Client: The target is a DUF6998 domain-containing protein from Alphaproteobacteria: MSDDNAFRVRQILAEVRRLAVEYKALTGKPLGVTGEVAEHLAAEILGLDLADARSPGFDAIRTRDGRRERIQIKGRVIPRRNGASQRVGTIKRDAECDAVVLVLMDPDTFDALEIWEADMDAVRQRLAQPGSKARARGSLGVSEFRALAERIYP

The starting binder is a nanobody, numbered sequentially along its chain: QVQLVESGGGLVQAGGSLRLSCAASGYTFKILSMGWFRQAPGKEREGVAAMLWYSGRTLYADSVKGRFTISRDKGKNTVYLQMDSLKPEDTATYYCAAKVIRSDGTVSIHWGQGTQVTVSS

Backbone model:
């Protein structure tokens, strides 16, 4: 992505975040942009290269010491009310990726509040544990994901 | 099953140093984190230092920052705690702990037997 296009995309997403806040204030319902915002927040904060839309199974590349790490990115807003645990979006367990990143955002501003990262092999091992239809579908609870993961932001 | 073997405790004078070590062994598991907790008589067990295994990031209790250093040998599944500038209030039983995920997907915390550190004034 060219520098001019990258700058314009950042401007667009800043406006999308602002409009999503206004939409929620007017309708009481979230505008469904959490995943796209999470990907761009993770890329900006962690210095990741967002993947081509045709790249199955991962959302970003992290280059470290000449190695390319493939990252799936998940996003959730933190609920304002204490209640039932939230779930991380479906994780593509069969995808060729190295890590999963969870971006937890402010429900009113979409600012990134916490970012958590887990090794993909640990995620696969947890998802493979029998006794949960949700895990079989690739779903973990947020607290369950945190137990496998490390907070890398702030 | 996962076993933790601690060593390095003892009696030292205030201002002295000790180095603790803890090796994790057993069959198929991955370490998520390893670290040290301590408990003085009549007090609750408190966290001292932790090593996040994926990143290598370290965490410390405020009371030990700048005096204690946690380090690791990934190849030996071993964590170390270098304790410098020891104070009588550091006297406690020190426990190694490891959070692991096993091949069956179970996440569990395992504890060592504890090693006594006594700092005399």
């Amino acid at each position: 992505m060219s520098d001019d296009n990258a700058f314009r995309v950042r401007q667009i997403l800043a406006e999308v975040r602002r409009l999503a806040v206004e939409y929620k204030a007017l309708t009481g319902k979230p505008l469904g942009v959490t995943g796209e915002v999470a990907e761009h927040l993770a890329a900006e904060i962690l210095g990741l290269d967002l993947a081509d839309a045709r790249s199955p199974g991962f959302d970003a590349i992290r280059t470290r010491d000449g190695r390319r790490e493939r990252i799936q990115i998940k996003g959730r807003v933190i609920p304002r009310r204490n209640g039932a645990s939230q779930r991380v979006g479906t994780i593509k367990r069969d995808a060729e990726c190295d890590a999963v990143v969870l971006v937890l955002m402010d429900p009113d501003t979409f600012d990134a509040l916490e970012i958590w990262e887990a090794d993909m092999d640990a995620v696969r091992q947890r998802l493979a544990q029998p006794g949960s239809k949700a895990r079989a579908r690739g779903s973990l609870g947020v607290s369950e994901f945190r137990a496998l993961a490390e907070r890398i932001y702030p | 099953q996962v076993q933790l073997v601690e060593s390095g405790g003892g009696l030292v004078q205030a201002g002295g140093s000790l180095r603790l070590s803890c090796a994790a062994s057993g069959y198929t598991f991955k370490i998520l984190s390893m670290g040290w907790f301590r408990q003085a008589p009549g007090k609750e067990r408190e966290g001292v230092a932790a090593m996040l295994w994926y990143s290598g990031r370290t965490l410390y209790a405020d009371s030990v920052k700048g005096r204690f250093t946690i380090s690791r040998d990934k190849g030996k599944n071993t964590v170390y705690l270098q304790m410098d500038s020891l104070k009588p209030e550091d006297t406690a039983t020190y426990y190694c702990a490891a959070k692991v995920i096993r091949s069956d997907g179970t996440v569990s915390i395992h504890w060592g037997q504890g090693t006594q550190v006594t700092v005399s004034s």

Where do they meet?

Consultant: On target helices bearing Ala122, Arg126, Ala147 and Leu148, and strands bearing Arg62, Glu117 and Glu150. The binder's CDR2 loop faces the strands, while CDR1 and CDR3 reach the helices. Every structure and binding outcome here is computed rather than measured.

Client: Does arginine in place of the binder's Ser103 reduce the predicted hold?

Consultant: No, the predicted hold is about the same. Serine makes no lasting contact and arginine only grazes the target's Gln129, so the baseline, our best design so far, stays.

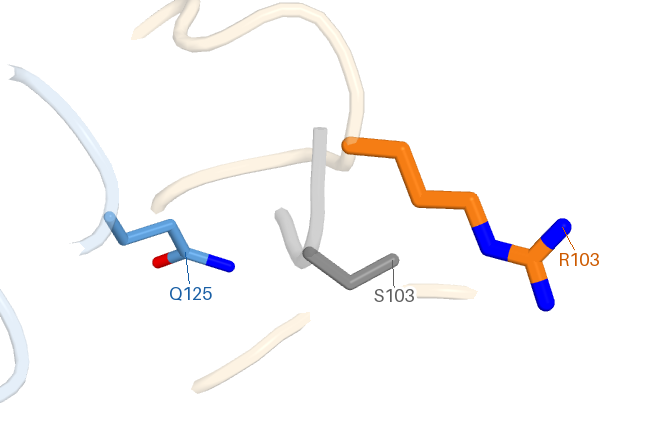
Arginine (orange) in place of Ser103 (gray), with the target's Gln125 (blue). The close-ups each come from a single predicted structure, whose polar contacts are dashed; only those that persist from model to model count as bonds in the text.

Client: If I introduce asparagine in place of Gly105, does binding go down?

Consultant: Yes, predicted binding drops sharply. Glycine's backbone hydrogen-bonds to the target's Arg126, whereas the variant finds no reliable pose. A side chain may crowd this spot.

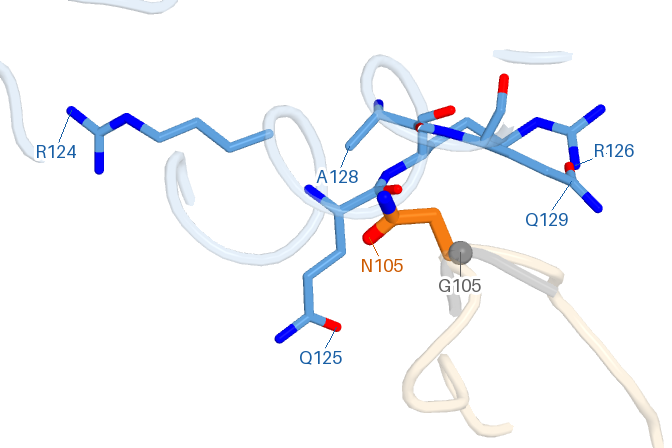
Asparagine in place of Gly105, overlaid on the earlier pose, near target Gln125, Arg126 and Gln129.

Client: Up, down or flat: how does arginine in place of Leu52 affect binding?

Consultant: Down, as modelled. Leucine rests against the target's Glu150. Arginine could in principle pair with that acid, but its variant has no dependable placement, suggesting that fit matters more than charge.

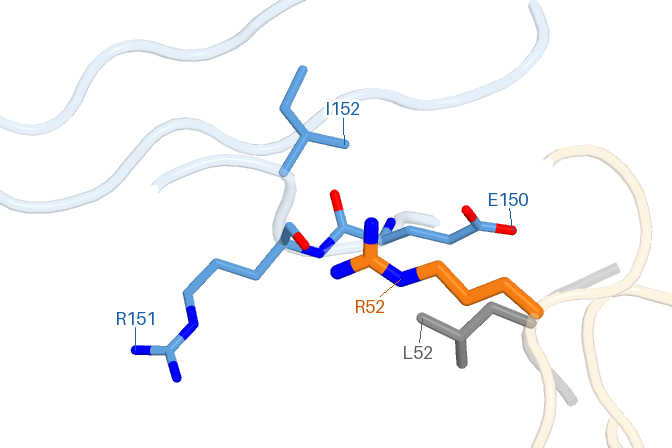
Arginine in place of Leu52, overlaid on the earlier pose, near target Glu150, Arg151 and Ile152.

Client: Does threonine in place of Arg57 make the binder stickier?

Consultant: Yes, much stickier in prediction, and it becomes the baseline. Arginine hydrogen-bonds to the backbone of the target's Arg151; threonine bonds to its Arg64 instead. A short, neutral side chain probably suits this arginine-rich patch. The backbones of binder Ser55, Arg102 and Ser103 gain bonds to target Arg64, Gln125 and Gln129 respectively, while binder Gly105 loses its bond.

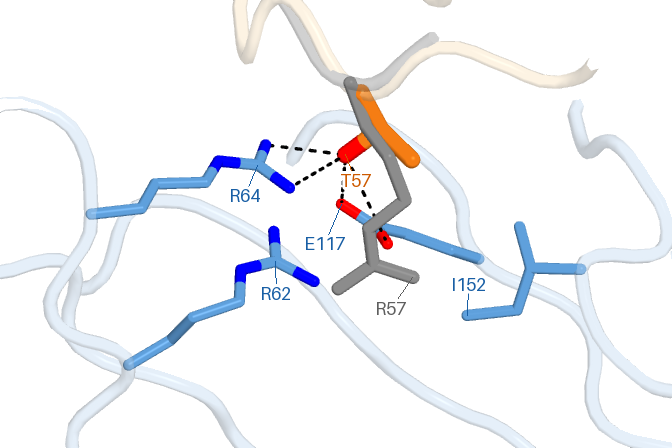
Threonine in place of Arg57, with the old binder overlaid on the new pose, near target Arg62 and Arg64.

Client: How would binding shift with asparagine in place of Leu52?

Consultant: It is expected to weaken greatly. Leucine now lies against the target's Glu117 and Glu150, and asparagine leaves the pose uncertain. Even beside acids, a nonpolar side chain can be useful, probably by covering their carbon stems.

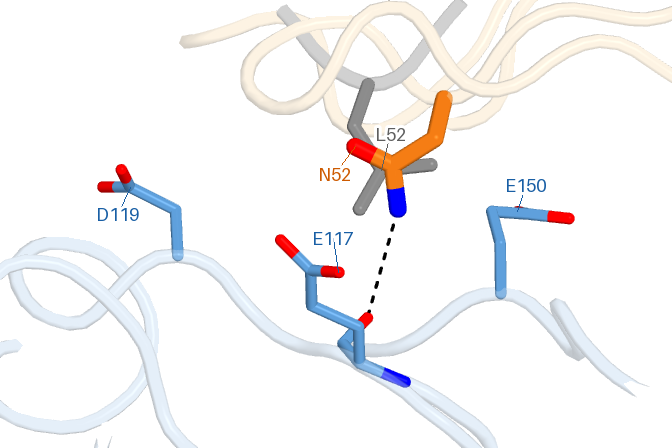
Asparagine in place of Leu52, near target Glu117, Asp119 and Glu150.

Client: Does glutamate in place of Ser103 weaken the interaction?

Consultant: No, the modelled interaction is essentially unaffected. Both residues bond to the target's Gln129 through the backbone, which may explain the tolerance for either charge here. Binder Thr57 adds contacts with target Arg62 and Glu117, without evident benefit. The baseline stays.

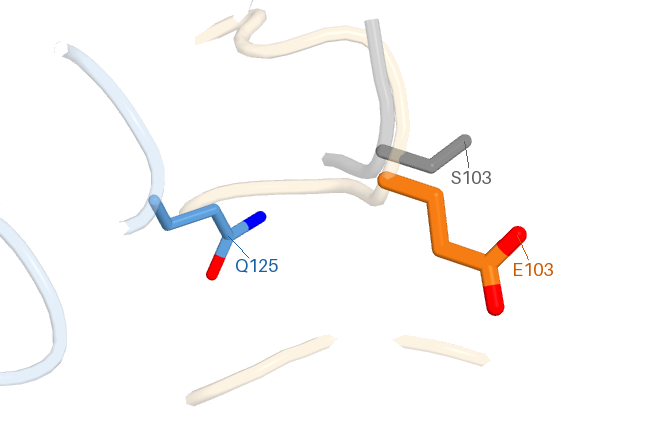
Glutamate in place of Ser103, near target Gln125.

Client: Is the hold reduced by phenylalanine in place of Leu52, asparagine in place of Thr57 and isoleucine in place of Leu59, together?

Consultant: Yes, the predicted hold is greatly reduced, with no trustworthy pose. The originals supply packing on the target's Glu117 and Glu150, a bond to its Arg64 and packing on its Ile152. No single edit can be blamed.

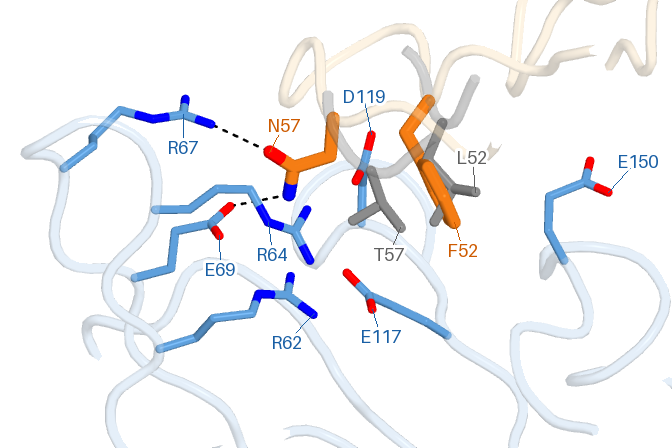
Phenylalanine in place of Leu52 and asparagine in place of Thr57, near target Arg64, Glu117 and Glu150.

Client: With leucine in place of Gly105, does binding go down?

Consultant: Yes, steeply in the prediction. Glycine only brushes the target's Arg126 and Gln129, yet leucine, like asparagine, leaves the binder without a settled position. The loop may need glycine's small size or backbone freedom.

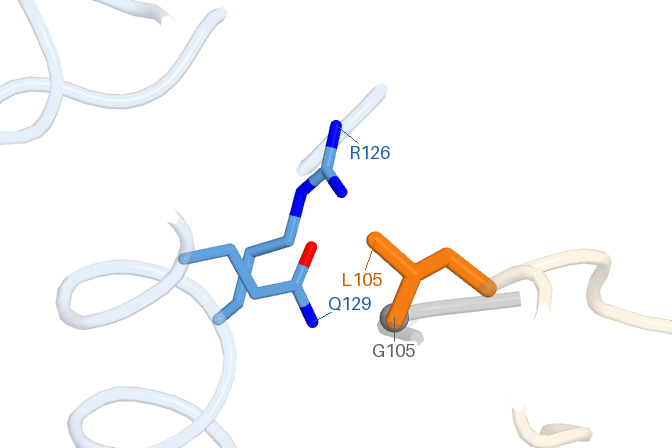
Leucine in place of Gly105, near target Arg126 and Gln129.

Client: Up, down or flat for arginine in place of Asp104?

Consultant: Down, by prediction. Either residue just skims the target's Gln129, and binder Leu32 and Lys99 even gain packing on target Ala122 and Ala147. The contacts don't explain the decline.

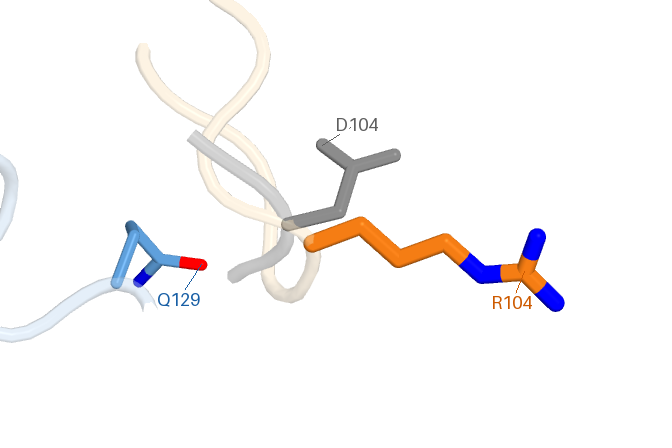
Arginine in place of Asp104, near target Gln129.

Client: Is the binder stickier with arginine in place of Lys30, alanine in place of Leu52 and threonine in place of Asp104?

Consultant: No, far less sticky as computed, and its placement is unclear. Lys30 and Asp104 touch the target only lightly, so losing leucine's packing is a plausible cause, though this variant doesn't isolate it.

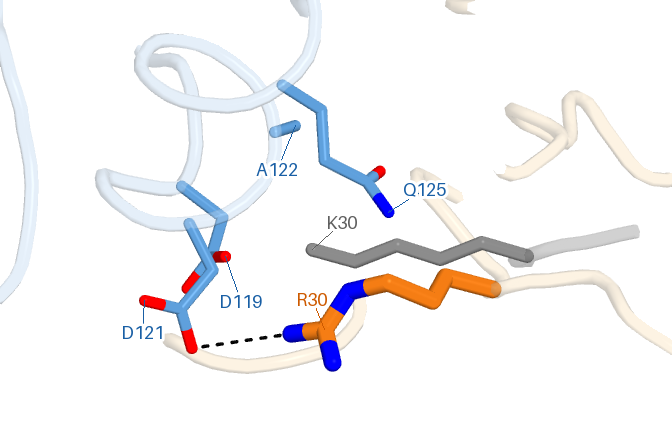
Arginine in place of Lys30, near target Asp119, Asp121, Ala122 and Gln125.

Client: How would binding shift with asparagine in place of Val107?

Consultant: It would likely weaken a lot, by the model, which finds no convincing pose. Valine sits at the edge of the target's Ala147 and Leu148, a nonpolar patch where an amide may lack hydrogen-bond partners.

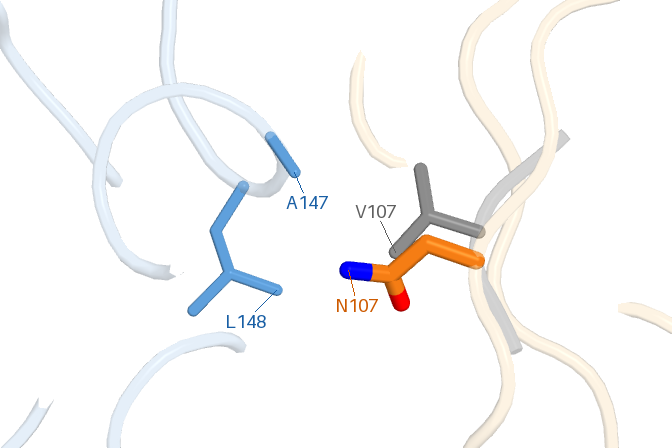
Asparagine in place of Val107, near target Ala147 and Leu148.

Client: Do lysine in place of Ser33, arginine in place of Thr57 and phenylalanine in place of Lys99 weaken the interaction?

Consultant: Yes, the predicted interaction weakens severely, and no firm pose emerges. Ser33 hydrogen-bonds to the target's Glu150, and Lys99 forms a salt bridge with it while bonding to the backbone of target Ala147 and Ala149. The edits disturb that network and undo the helpful threonine, so their effects can't be separated.

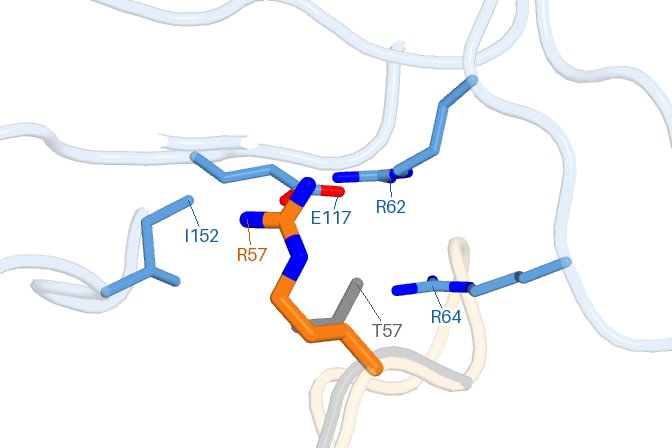
Arginine in place of Thr57, overlaid on the earlier pose, near target Arg62 and Arg64.

Client: Does asparagine in place of Ser55 reduce the hold?

Consultant: No, the predicted hold becomes firmer, making this the baseline. Serine's backbone bond to the target's Arg64 gives way to hydrogen bonds with its Glu69 and Glu117, and binder Tyr54 also gains one to Glu117. The amide seems to have the reach to engage both acids.

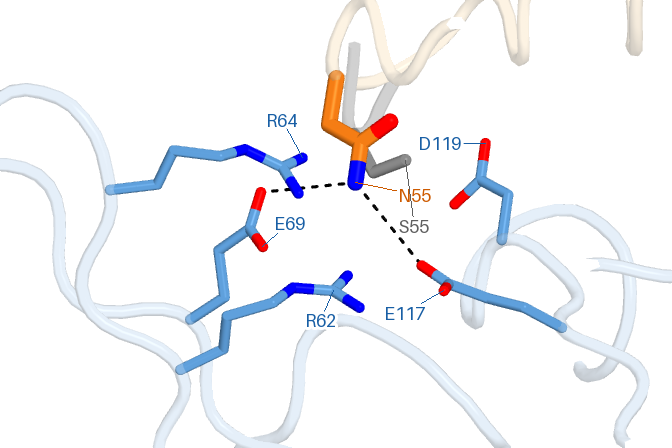
Asparagine in place of Ser55, near target Arg64, Glu69 and Glu117.

Client: If I introduce arginine in place of Lys99, does binding go down?

Consultant: Yes, modelled binding drops. Arginine keeps the salt bridge to the target's Glu150 but loses the backbone bonds to its Arg146, Ala147 and Ala149, along with packing on Ala147. Lysine's compact tip probably fits among those carbonyls better than arginine's broad, flat one.

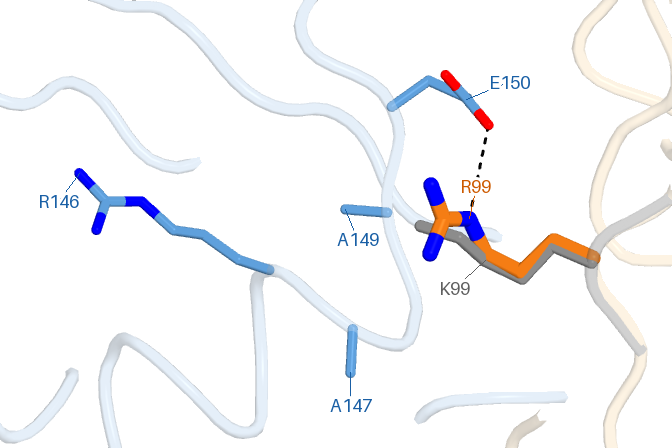
Arginine in place of Lys99, near target Arg146, Ala147, Ala149 and Glu150.

Client: Up, down or flat for serine in place of Arg102?

Consultant: Flat, as predicted. The bond to the target's Gln125 comes from the binder's backbone and survives, so the side chain appears to matter little. The baseline keeps arginine.

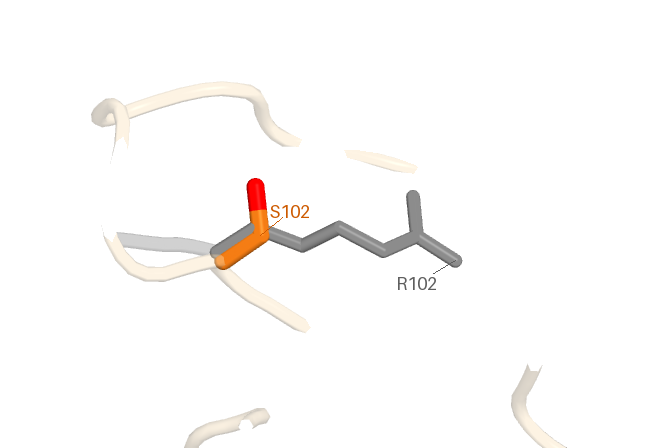
Serine in place of Arg102, with no target residue close enough to draw.

Client: Does alanine in place of Val107 make the binder stickier?

Consultant: No, about equally sticky in prediction. Alanine settles against the target's Ala147, and binder Ile101 against its Ala122, but binder Lys99 loses its bond to Ala147. Staying small and nonpolar seems sufficient. The baseline keeps valine.

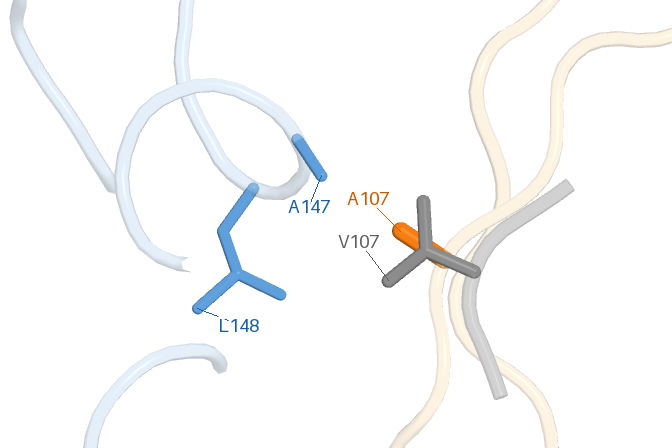
Alanine in place of Val107, near target Ala147 and Leu148.

Client: How would binding shift with arginine in place of Asn55?

Consultant: It is predicted to weaken greatly. Asparagine bonds to the target's Glu69 and Glu117, while arginine yields no credible pose. It may be too long, or repelled by the target's nearby Arg62 and Arg64.

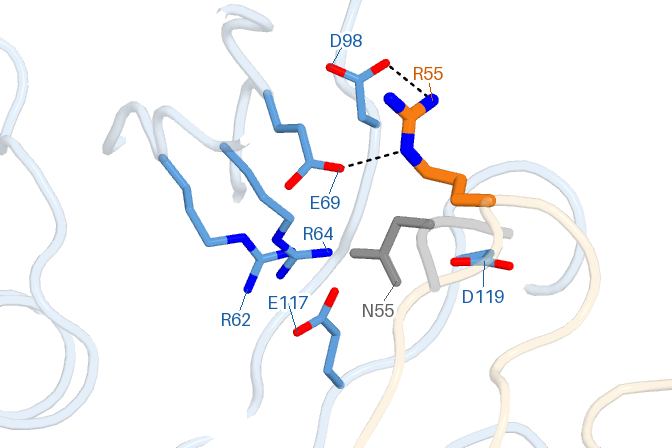
Arginine in place of Asn55, near target Arg62, Arg64, Glu69 and Glu117.

Client: Do proline in place of Ser103, proline in place of Thr106 and alanine in place of Val107 weaken the interaction?

Consultant: No, the predicted interaction tightens, and all three carry forward. Where the originals make little or no contact, Pro103 bonds through its backbone to the target's Gln129, Pro106 grazes its Arg126 and Gln129, and Ala107 nestles against its Ala147 and Leu148. Binder Lys30 and Ile101 gain packing on target Ala122 and Arg126, and binder Arg102 gains a backbone bond to Gln129, though Lys99 loses its bond to Ala147. The prolines may stiffen CDR3 usefully. Alanine alone makes little difference, but neither proline is isolated.

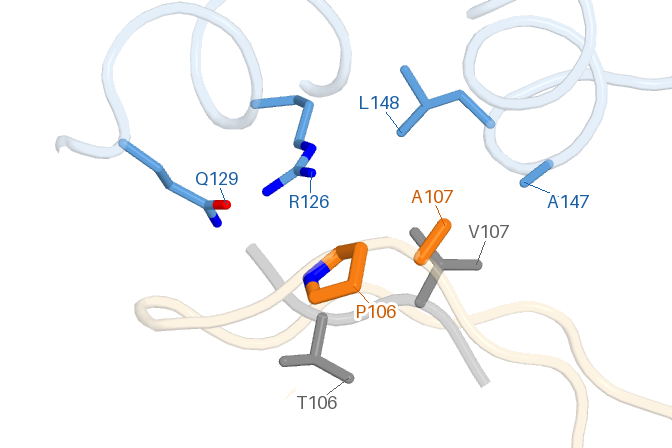
Alanine in place of Val107 and proline in place of Thr106, near target Arg126, Gln129, Ala147 and Leu148.

Client: Which design comes out best?

Consultant: That one, with a confidently modelled interface and far better predicted binding than the start. It carries Asn55, Thr57, Pro103, Pro106 and Ala107: QVQLVESGGGLVQAGGSLRLSCAASGYTFKILSMGWFRQAPGKEREGVAAMLWYNGTTLYADSVKGRFTISRDKGKNTVYLQMDSLKPEDTATYYCAAKVIRPDGPASIHWGQGTQVTVSS

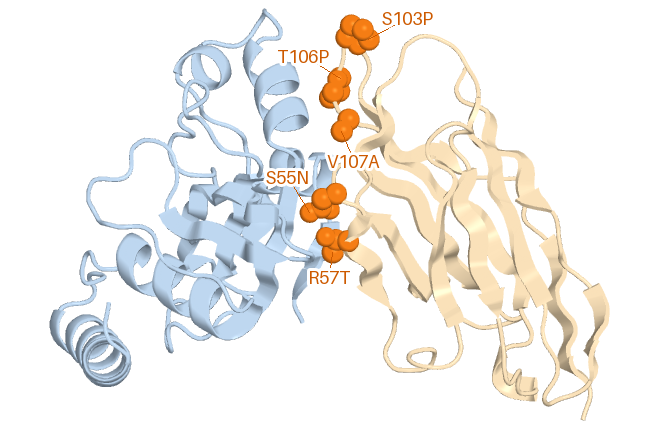
The final complex, with the target pale blue, the binder pale orange and the changed side chains as orange spheres.

Client: What does this target want from a binder?

Consultant: Around the target's Glu150, the predictions favor the binder's Lys99, which pairs with the acid and bonds to nearby backbone, supported by Ser33 and the packing of Leu52 and Leu59. They favor short, neutral, polar side chains in CDR2: Asn55 for target Glu69 and Glu117, and Thr57 for target Arg64. Target Ala147 and Leu148 suit a small nonpolar residue at binder position 107.

Target Gln125 and Gln129 are held by CDR3 backbone, so binder positions 102 and 103 tolerate different side chains, and the prolines are favored together with Ala107. The predictions argue against replacing the binder's Leu52 or Gly105, against asparagine at 107, and against arginine at 55, 57, 99 or 104, even where a target acid lies close by.